# Refining an antibody against a bacterial DUF433 protein

A lysine near the target's N-terminus reaches into a ring of acidic antibody side chains, with a tryptophan alongside. The target is a bacterial DUF433 domain-containing protein, and the binder is an antibody Fv. All structures here, and all verdicts on whether binding improves, come from computation rather than experiment.

Target sequence: MRDKELLERITIDSRVMARKPVIRGTWLTAEYILNLLANGATKEEILEEYKGFTQEDICACILFASKALRKRH

Starting antibody: VH: QVQLQQSGAELMKPGASVKISCKATGYTFGDFWMEWVKQRPGHGLEWIGEISPRLGFIHYNEKFKGKATFTADKSSNTAYMQLSSLTSEDSAVYYCARDNTRRGIYYDYWGQGTSVTVSS VL: DIKMTQSPSSMYASLGERVTITCKASQDISNGLNWFQQKPGKSPKTLIYRTSNLADGVPSRFSGSGSGQDYSLTISSLEYEDMGIYYCLQDYNDDETFGSGTKLEIK

Predicted structure:
Amino acid sequence: MRDKELLERITIDSRVMARKPVIRGTWLTAEYILNLLANGATKEEILEEYKGFTQEDICACILFASKALRKRH
Amino acid sequence: QVQLQQSGAELMKPGASVKISCKATGYTFGDFWMEWVKQRPGHGLEWIGEISPRLGFIHYNEKFKGKATFTADKSSNTAYMQLSSLTSEDSAVYYCARDNTRRGIYYDYWGQGTSVTVSS
Amino acid sequence: DIKMTQSPSSMYASLGERVTITCKASQDISNGLNWFQQKPGKSPKTLIYRTSNLADGVPSRFSGSGSGQDYSLTISSLEYEDMGIYYCLQDYNDDETFGSGTKLEIK
Repeated sequence: MRDKELLERITIDSRVMARKPVIRGTWLTAEYILNLLANGATKEEILEEYKGFTQEDICACILFASKALRKRH
Repeated sequence: QVQLQQSGAELMKPGASVKISCKATGYTFGDFWMEWVKQRPGHGLEWIGEISPRLGFIHYNEKFKGKATFTADKSSNTAYMQLSSLTSEDSAVYYCARDNTRRGIYYDYWGQGTSVTVSS
Repeated sequence: DIKMTQSPSSMYASLGERVTITCKASQDISNGLNWFQQKPGKSPKTLIYRTSNLADGVPSRFSGSGSGQDYSLTISSLEYEDMGIYYCLQDYNDDETFGSGTKLEIK
């Protein structure tokens, strides 16, 4: 899957969540998901907690953060 | 009706800078990536890079880093490309094109092209 | 990064002939290959996306095929309006590459 296709799962709405990136169709911010992972949550635990969430959604959060760090390039 | 309307032809001197605009109508401008393409006679098409107004990401072809700079103005639905330190090698037709990642039809609409001529 | 070798660079063909243009990638691009047509004095126009999908409004005489590193565009029966330059584009990764182009002229 192309990076741009995976990033279609991320949306930014200035009227919602103070412009924070969220997974499309949810109120879950990319930051929130990344913090769960950083605190030791597994992908399986996240998918079990949030029905309808997919591995691709988690990957999109990680990819978004990676692309945001690239701005110096 | 999706349309990409580019700014007019430019005659420039070496060392100057030029800014080409690409005004989008008929769709939600920020939702799609905008591609920039160079065409020199006898050299075919070259990918310059892309910008996502929604995500704020920009990717440049390595060959054009330092030469091309992309911006986007969502209030006017316009993407811009600035070319700096112009030389005769920058004389070309430049295109913008929309990348429709939602339908998988990449480059589904193209601008009409902007001719840049760099003279001595 | 990924090099695209497009052939032939130019060709002449007669009305009604079957025409085939090829692109070879320097690595597997997993069907991330598109075809464009540029008529004299006009912008490029998308013909085929993702190897074999016809873009809206493109005549059915155009078809695309291939996989891995090897891809082709076929015009089953050449028409006068098909004269122009044809380009492939790989978009498998973030660093996109056009082929060098094929000029198609009618005898």

HC and LC mark the antibody's heavy and light chains, each numbered sequentially. Residues without a prefix belong to the target.

That lysine, Lys4, initially forms salt bridges with HC Glu35, HC Glu50, HC Asp99 and LC Glu96, and rests against HC Trp33. Nearby, LC acids engage Arg2, basic antibody residues meet Glu5 and Glu8, and HC Phe57 covers a hydrophobic patch around Leu7 and Phe64. Each round is compared with the working design, the best so far.

## Round 1

Mutating HC Arg54 to Asp, HC Arg102 to Tyr and LC Glu96 to Trp makes predicted affinity fall sharply. Both arginines pair with Glu8, and the glutamate bridges Arg2 and Lys4. The variant cannot be placed reliably, plausibly because those charge pairs disappear together.

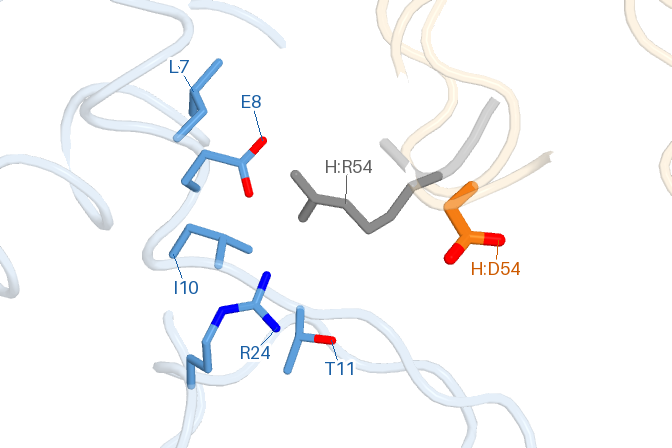
HC Arg54 to Asp, overlaid on the earlier pose near Glu8, Ile10 and Arg24, with the old side chain gray, the new one orange and target residues blue. Only one of the repeated predictions is pictured each time, with dashes for its possible hydrogen bonds; the text goes by what most predictions agree on, which may be fewer bonds.

## Round 2

With HC Thr101 to Val and LC Asp94 to Glu, the antibody is expected to be a stronger binder. Valine gives up a hydrogen bond to Glu8 but lies against Lys4, Glu5 and Glu8. The longer LC acid trades salt bridges with Lys67 and Arg70 for one with Arg2, plus a hydrogen bond to the Asp3 backbone. HC Glu50 also picks up Arg2, suggesting a better grip on the N-terminus. Both mutations are kept.

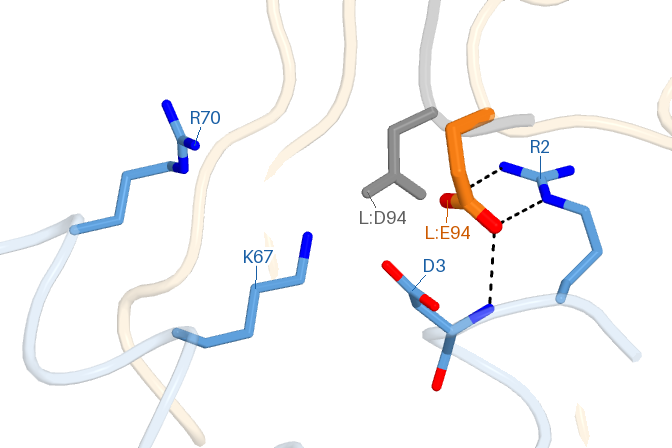
LC Asp94 to Glu, with Arg2, Asp3, Lys67 and Arg70.

## Round 3

HC Glu50 to Trp, HC Asp99 to Tyr, LC Asn93 to Glu and LC Glu94 to Tyr produce a steep drop in predicted affinity. No dependable complex emerges. Aromatic rings replace acids that pair with Lys4 and Arg2, probably crowding those residues while leaving their charges less well balanced.

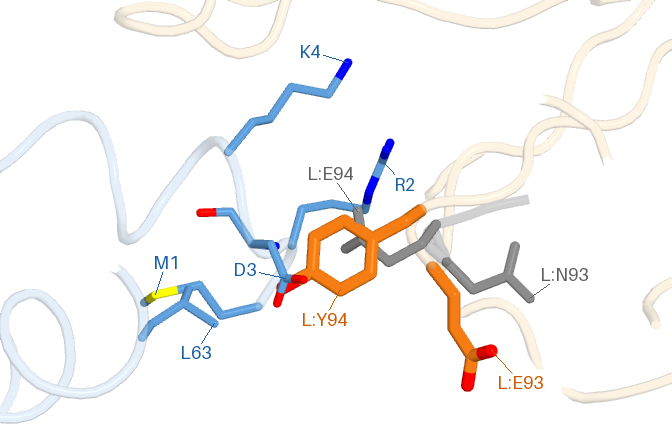
LC Glu94 to Tyr and LC Asn93 to Glu, overlaid on the earlier pose near Arg2 and Asp3.

## Round 4

Combining HC His59 to Glu, HC Val101 to His, HC Arg102 to Tyr and LC Glu94 to His is expected to give a much weaker binder. The outgoing residues supply a hydrogen bond to Lys67, packing near Lys4, and salt bridges to Glu8 and Arg2. With the new pose uncertain, their shares of the loss are unknown.

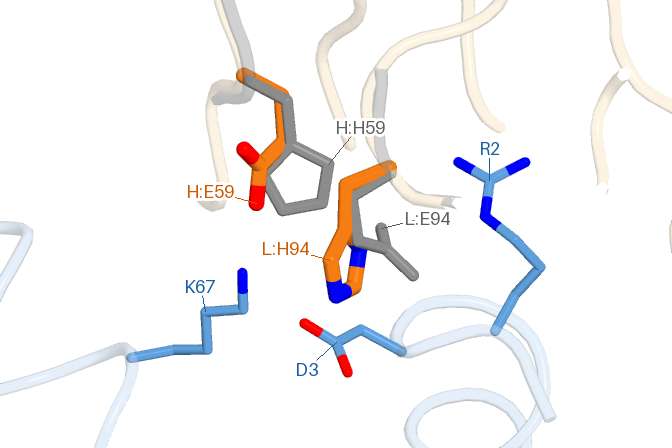
LC Glu94 to His and HC His59 to Glu, superimposed on the earlier pose beside Arg2, Asp3 and Lys67.

## Round 5

Predicted affinity falls with HC Arg102 to Gly, LC Asn93 to Ser and LC Glu94 to His. Glycine makes no lasting contact where arginine engages Glu8 and Arg24. Histidine touches Asp3 but lacks the Arg2 salt bridge, and serine only grazes Arg2. Lost charge pairing at both ends of the site is a likely cause.

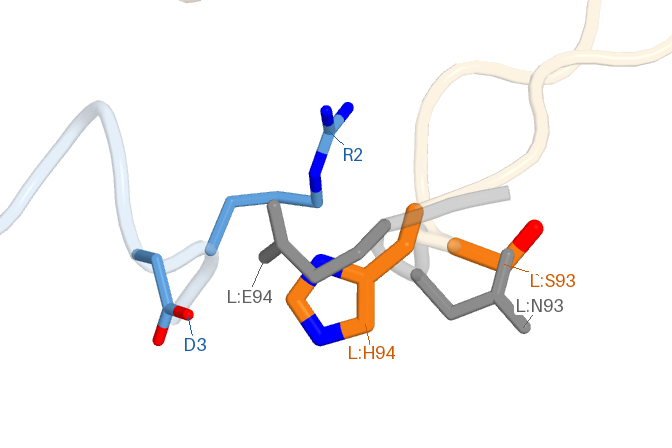
LC Glu94 to His and LC Asn93 to Ser, with Arg2 and Asp3.

## Round 6

HC Arg54 to Asp and HC Arg102 to Ile yield what is expected to be a weaker binder. Aspartate gains hydrogen bonds to Thr11 and the Ile12 backbone, and isoleucine leans on Arg24. Removing the arginines should ease repulsion from Arg24, but losing their salt bridges to Glu8 apparently costs more.

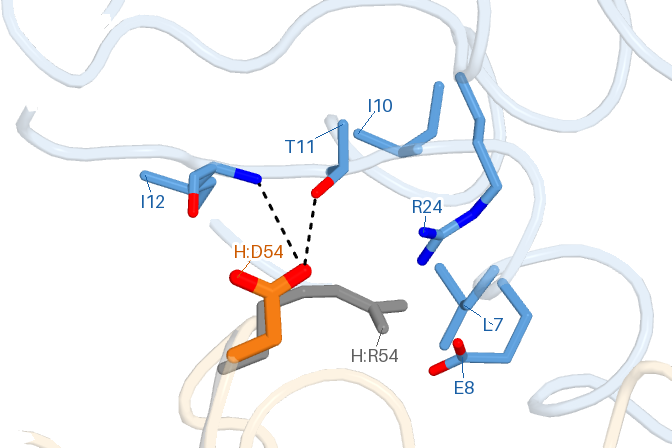
HC Arg54 to Asp, among Glu8, Ile10, Thr11, Ile12 and Arg24.

## Round 7

On changing HC Leu55 to Phe, HC Gly56 to Asp and LC Asn93 to Ser, predicted affinity rises. Leucine touches Leu7 and Ile12, whereas the broader ring spans Ile10, Ile12 and Phe64, and its backbone hydrogen-bonds to Lys71. The aspartate hardly meets Lys71, and serine preserves a backbone hydrogen bond to Arg2. Better hydrophobic coverage may explain the gain, even though HC Arg54 loses its bond to Ile10. All three mutations join the working design.

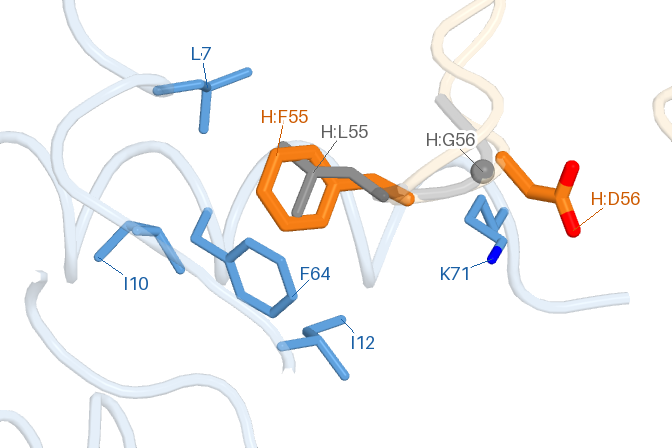
HC Leu55 to Phe and HC Gly56 to Asp, with Leu7, Ile10, Ile12, Phe64 and Lys71.

## Round 8

HC Arg54 to Asp, HC Val101 to Tyr and LC Glu96 to Trp are expected to make a far weaker binder. The binding mode is unresolved. Tryptophan cannot reproduce the salt bridges to Arg2 and Lys4, and tyrosine may be too large for valine's place against the helix.

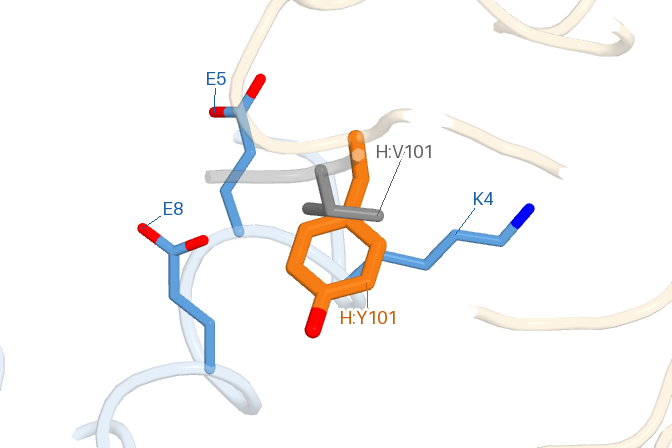
HC Val101 to Tyr, overlaid on the earlier pose beside Lys4, Glu5 and Glu8.

## Round 9

With HC Arg54 to Lys, HC Arg102 to Phe, LC Ser93 to Asp and LC Glu94 to Asn, predicted affinity falls. Lysine touches Ile12 but remains near the positive Arg24, and the aspartate scarcely reaches Arg2. Phenylalanine rests on Glu8 and asparagine hydrogen-bonds to Asp3. These neutral contacts seem poor substitutes for the former salt bridges to Glu8 and Arg2.

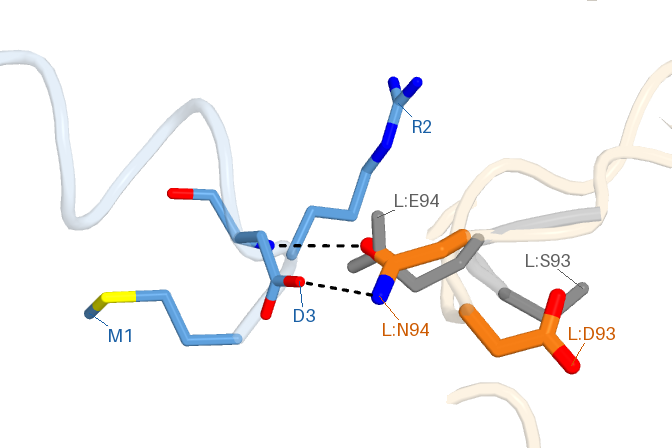
LC Glu94 to Asn and LC Ser93 to Asp, with Met1, Arg2 and Asp3.

## Round 10

HC Asp99 to Phe, HC Val101 to Ile and LC Tyr92 to Asp bring a large fall in predicted affinity. No trustworthy pose is found. Isoleucine is a modest change and the tyrosine only brushes Arg2, so suspicion falls on replacing an acidic partner of Lys4 with a nonpolar ring.

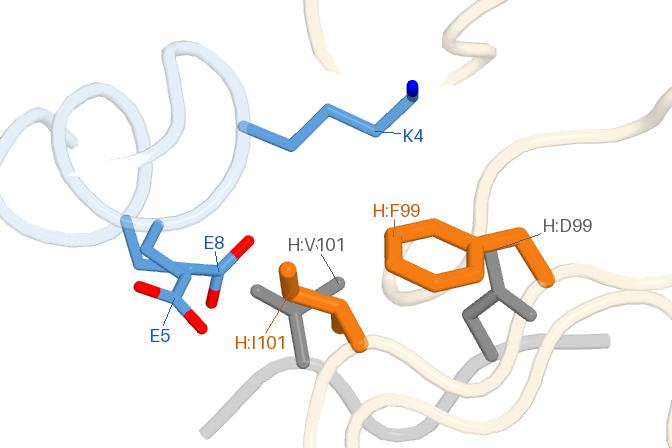
HC Val101 to Ile and HC Asp99 to Phe, placed on the earlier pose near Lys4, Glu5 and Glu8.

## Round 11

An antibody carrying HC Trp33 to Gln, HC Phe55 to Ile, HC Arg102 to Gln and LC Asp91 to Glu is expected to bind much more weakly. Its placement is unclear. The mutations affect residues contacting Lys4, the hydrophobic patch, Glu8 and Arg2, so no single cause stands out.

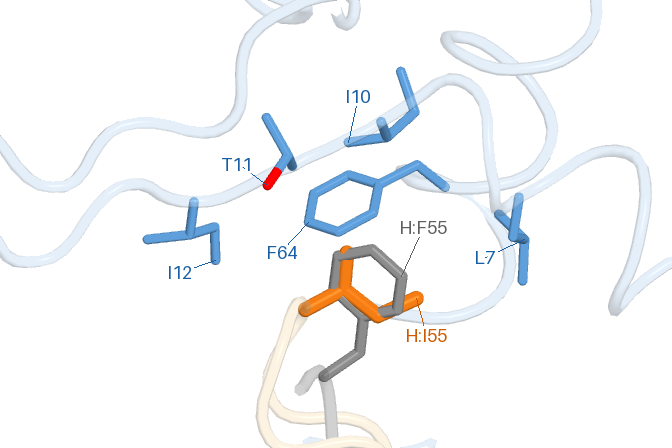
HC Phe55 to Ile, overlaid on the earlier pose near Leu7, Ile10, Ile12 and Phe64.

## Round 12

Predicted affinity drops markedly with HC Phe55 to Gln, LC Tyr92 to Trp and LC Glu94 to Tyr. There is no reliable structure to inspect. Polar glutamine probably suits the surface of Ile10, Ile12 and Phe64 poorly, and tyrosine lacks the charge that holds Arg2.

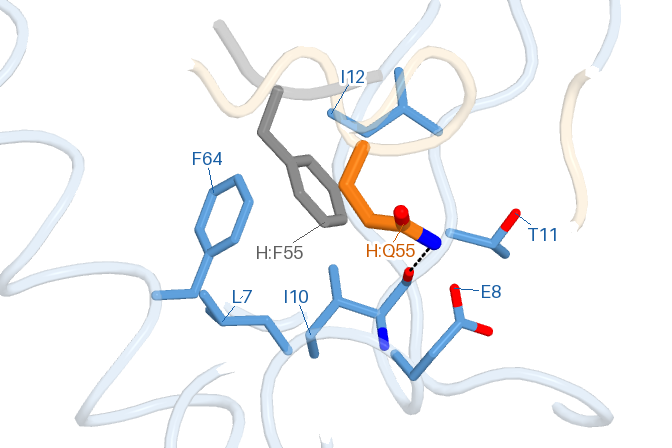
HC Phe55 to Gln, superimposed on the earlier pose beside Ile10, Ile12 and Phe64.

## Round 13

Together, HC Trp33 to Glu, HC Tyr106 to Asn, LC Asp91 to Thr and LC Ser93 to Asp are expected to give a far weaker binder. The docking is uncertain, but both lost rings flank Lys4, and the tyrosine also hydrogen-bonds to Glu5. The LC positions contact Arg2 through their backbones. Extra acid may be unable to replace the aromatic packing around the lysine.

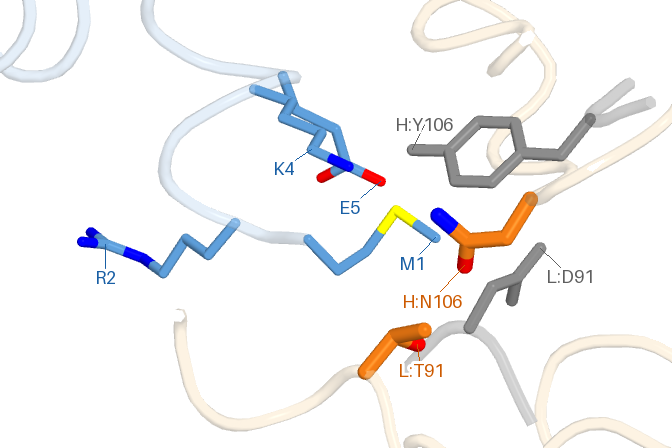
HC Tyr106 to Asn and LC Asp91 to Thr, overlaid on the earlier pose near Arg2, Lys4 and Glu5.

## Round 14

HC Asp31 to Lys, HC Arg54 to Glu, HC Phe55 to Met and HC Ile105 to Glu make predicted affinity rise. Lysine hydrogen-bonds to Thr11, where the aspartate only skims Glu8. HC Glu54 lies against Ile12 and removes a positive charge near Arg24. Flexible methionine covers Leu7, Ile10 and Phe64, keeping the backbone bond to Lys71. HC position 105 has no steady contact before or after. Unlike in round 6, HC Arg102 still pairs with Glu8, which may make an acid at HC position 54 affordable. All four mutations are kept.

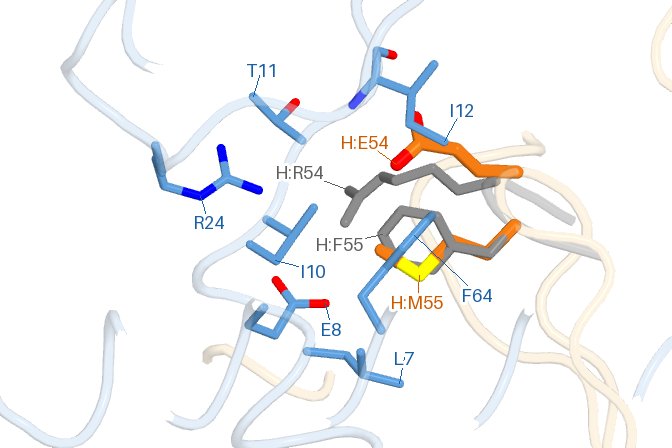
HC Phe55 to Met and HC Arg54 to Glu, with Leu7, Ile10, Ile12, Arg24 and Phe64.

## Round 15

With HC Trp33 to Phe and LC Glu94 to Asp, predicted affinity falls steeply. Phenylalanine still touches Lys4, though with a smaller ring. The shorter acid keeps its bond to the Asp3 backbone but loses Arg2. These modest contact changes do not fully explain so large a drop.

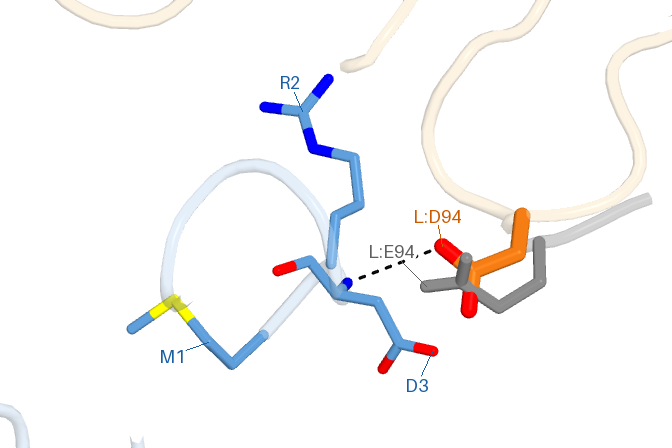
LC Glu94 to Asp, with Met1, Arg2 and Asp3.

## The resulting design

The best design carries the mutations from rounds 2, 7 and 14, with methionine at HC position 55. It is expected to be a much stronger binder than the starting antibody, and its interface is modelled with moderate confidence.

Final sequence: VH: QVQLQQSGAELMKPGASVKISCKATGYTFGKFWMEWVKQRPGHGLEWIGEISPEMDFIHYNEKFKGKATFTADKSSNTAYMQLSSLTSEDSAVYYCARDNVRRGEYYDYWGQGTSVTVSS VL: DIKMTQSPSSMYASLGERVTITCKASQDISNGLNWFQQKPGKSPKTLIYRTSNLADGVPSRFSGSGSGQDYSLTISSLEYEDMGIYYCLQDYSEDETFGSGTKLEIK

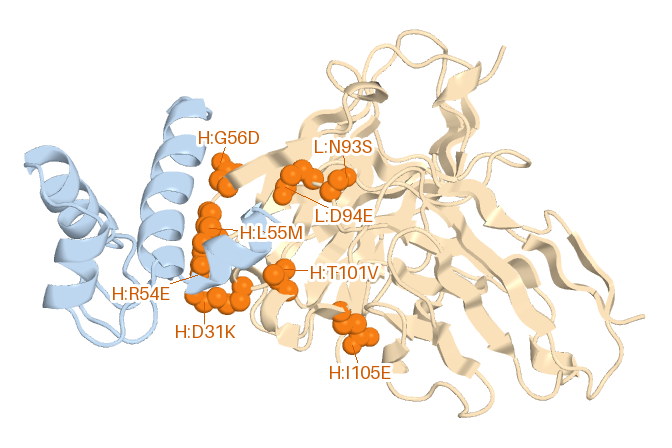
The final complex, with the target pale blue, the binder pale orange and side chains that differ from the start as orange spheres.

## What this target wants

Every round combines mutations, so preferences at single positions are inferences. The predictions favor surrounding Lys4 with acids (HC Glu35, HC Glu50, HC Asp99 and LC Glu96) and packing it with HC Trp33, HC Tyr106 and the compact HC Val101. Arg2 shares HC Glu50 and LC Glu96, and appears best served by the added reach of LC Glu94.

Glu8 seems to need a positive partner, since every variant replacing HC Arg102 fares worse. The patch around Leu7, Ile10 and Phe64 suits HC Phe57 together with methionine or phenylalanine at HC position 55.

The predictions argue against replacing the central acids with aromatic rings, shrinking the rings beside Lys4, shortening or neutralizing LC Glu94, or leaving Glu8 without a salt bridge.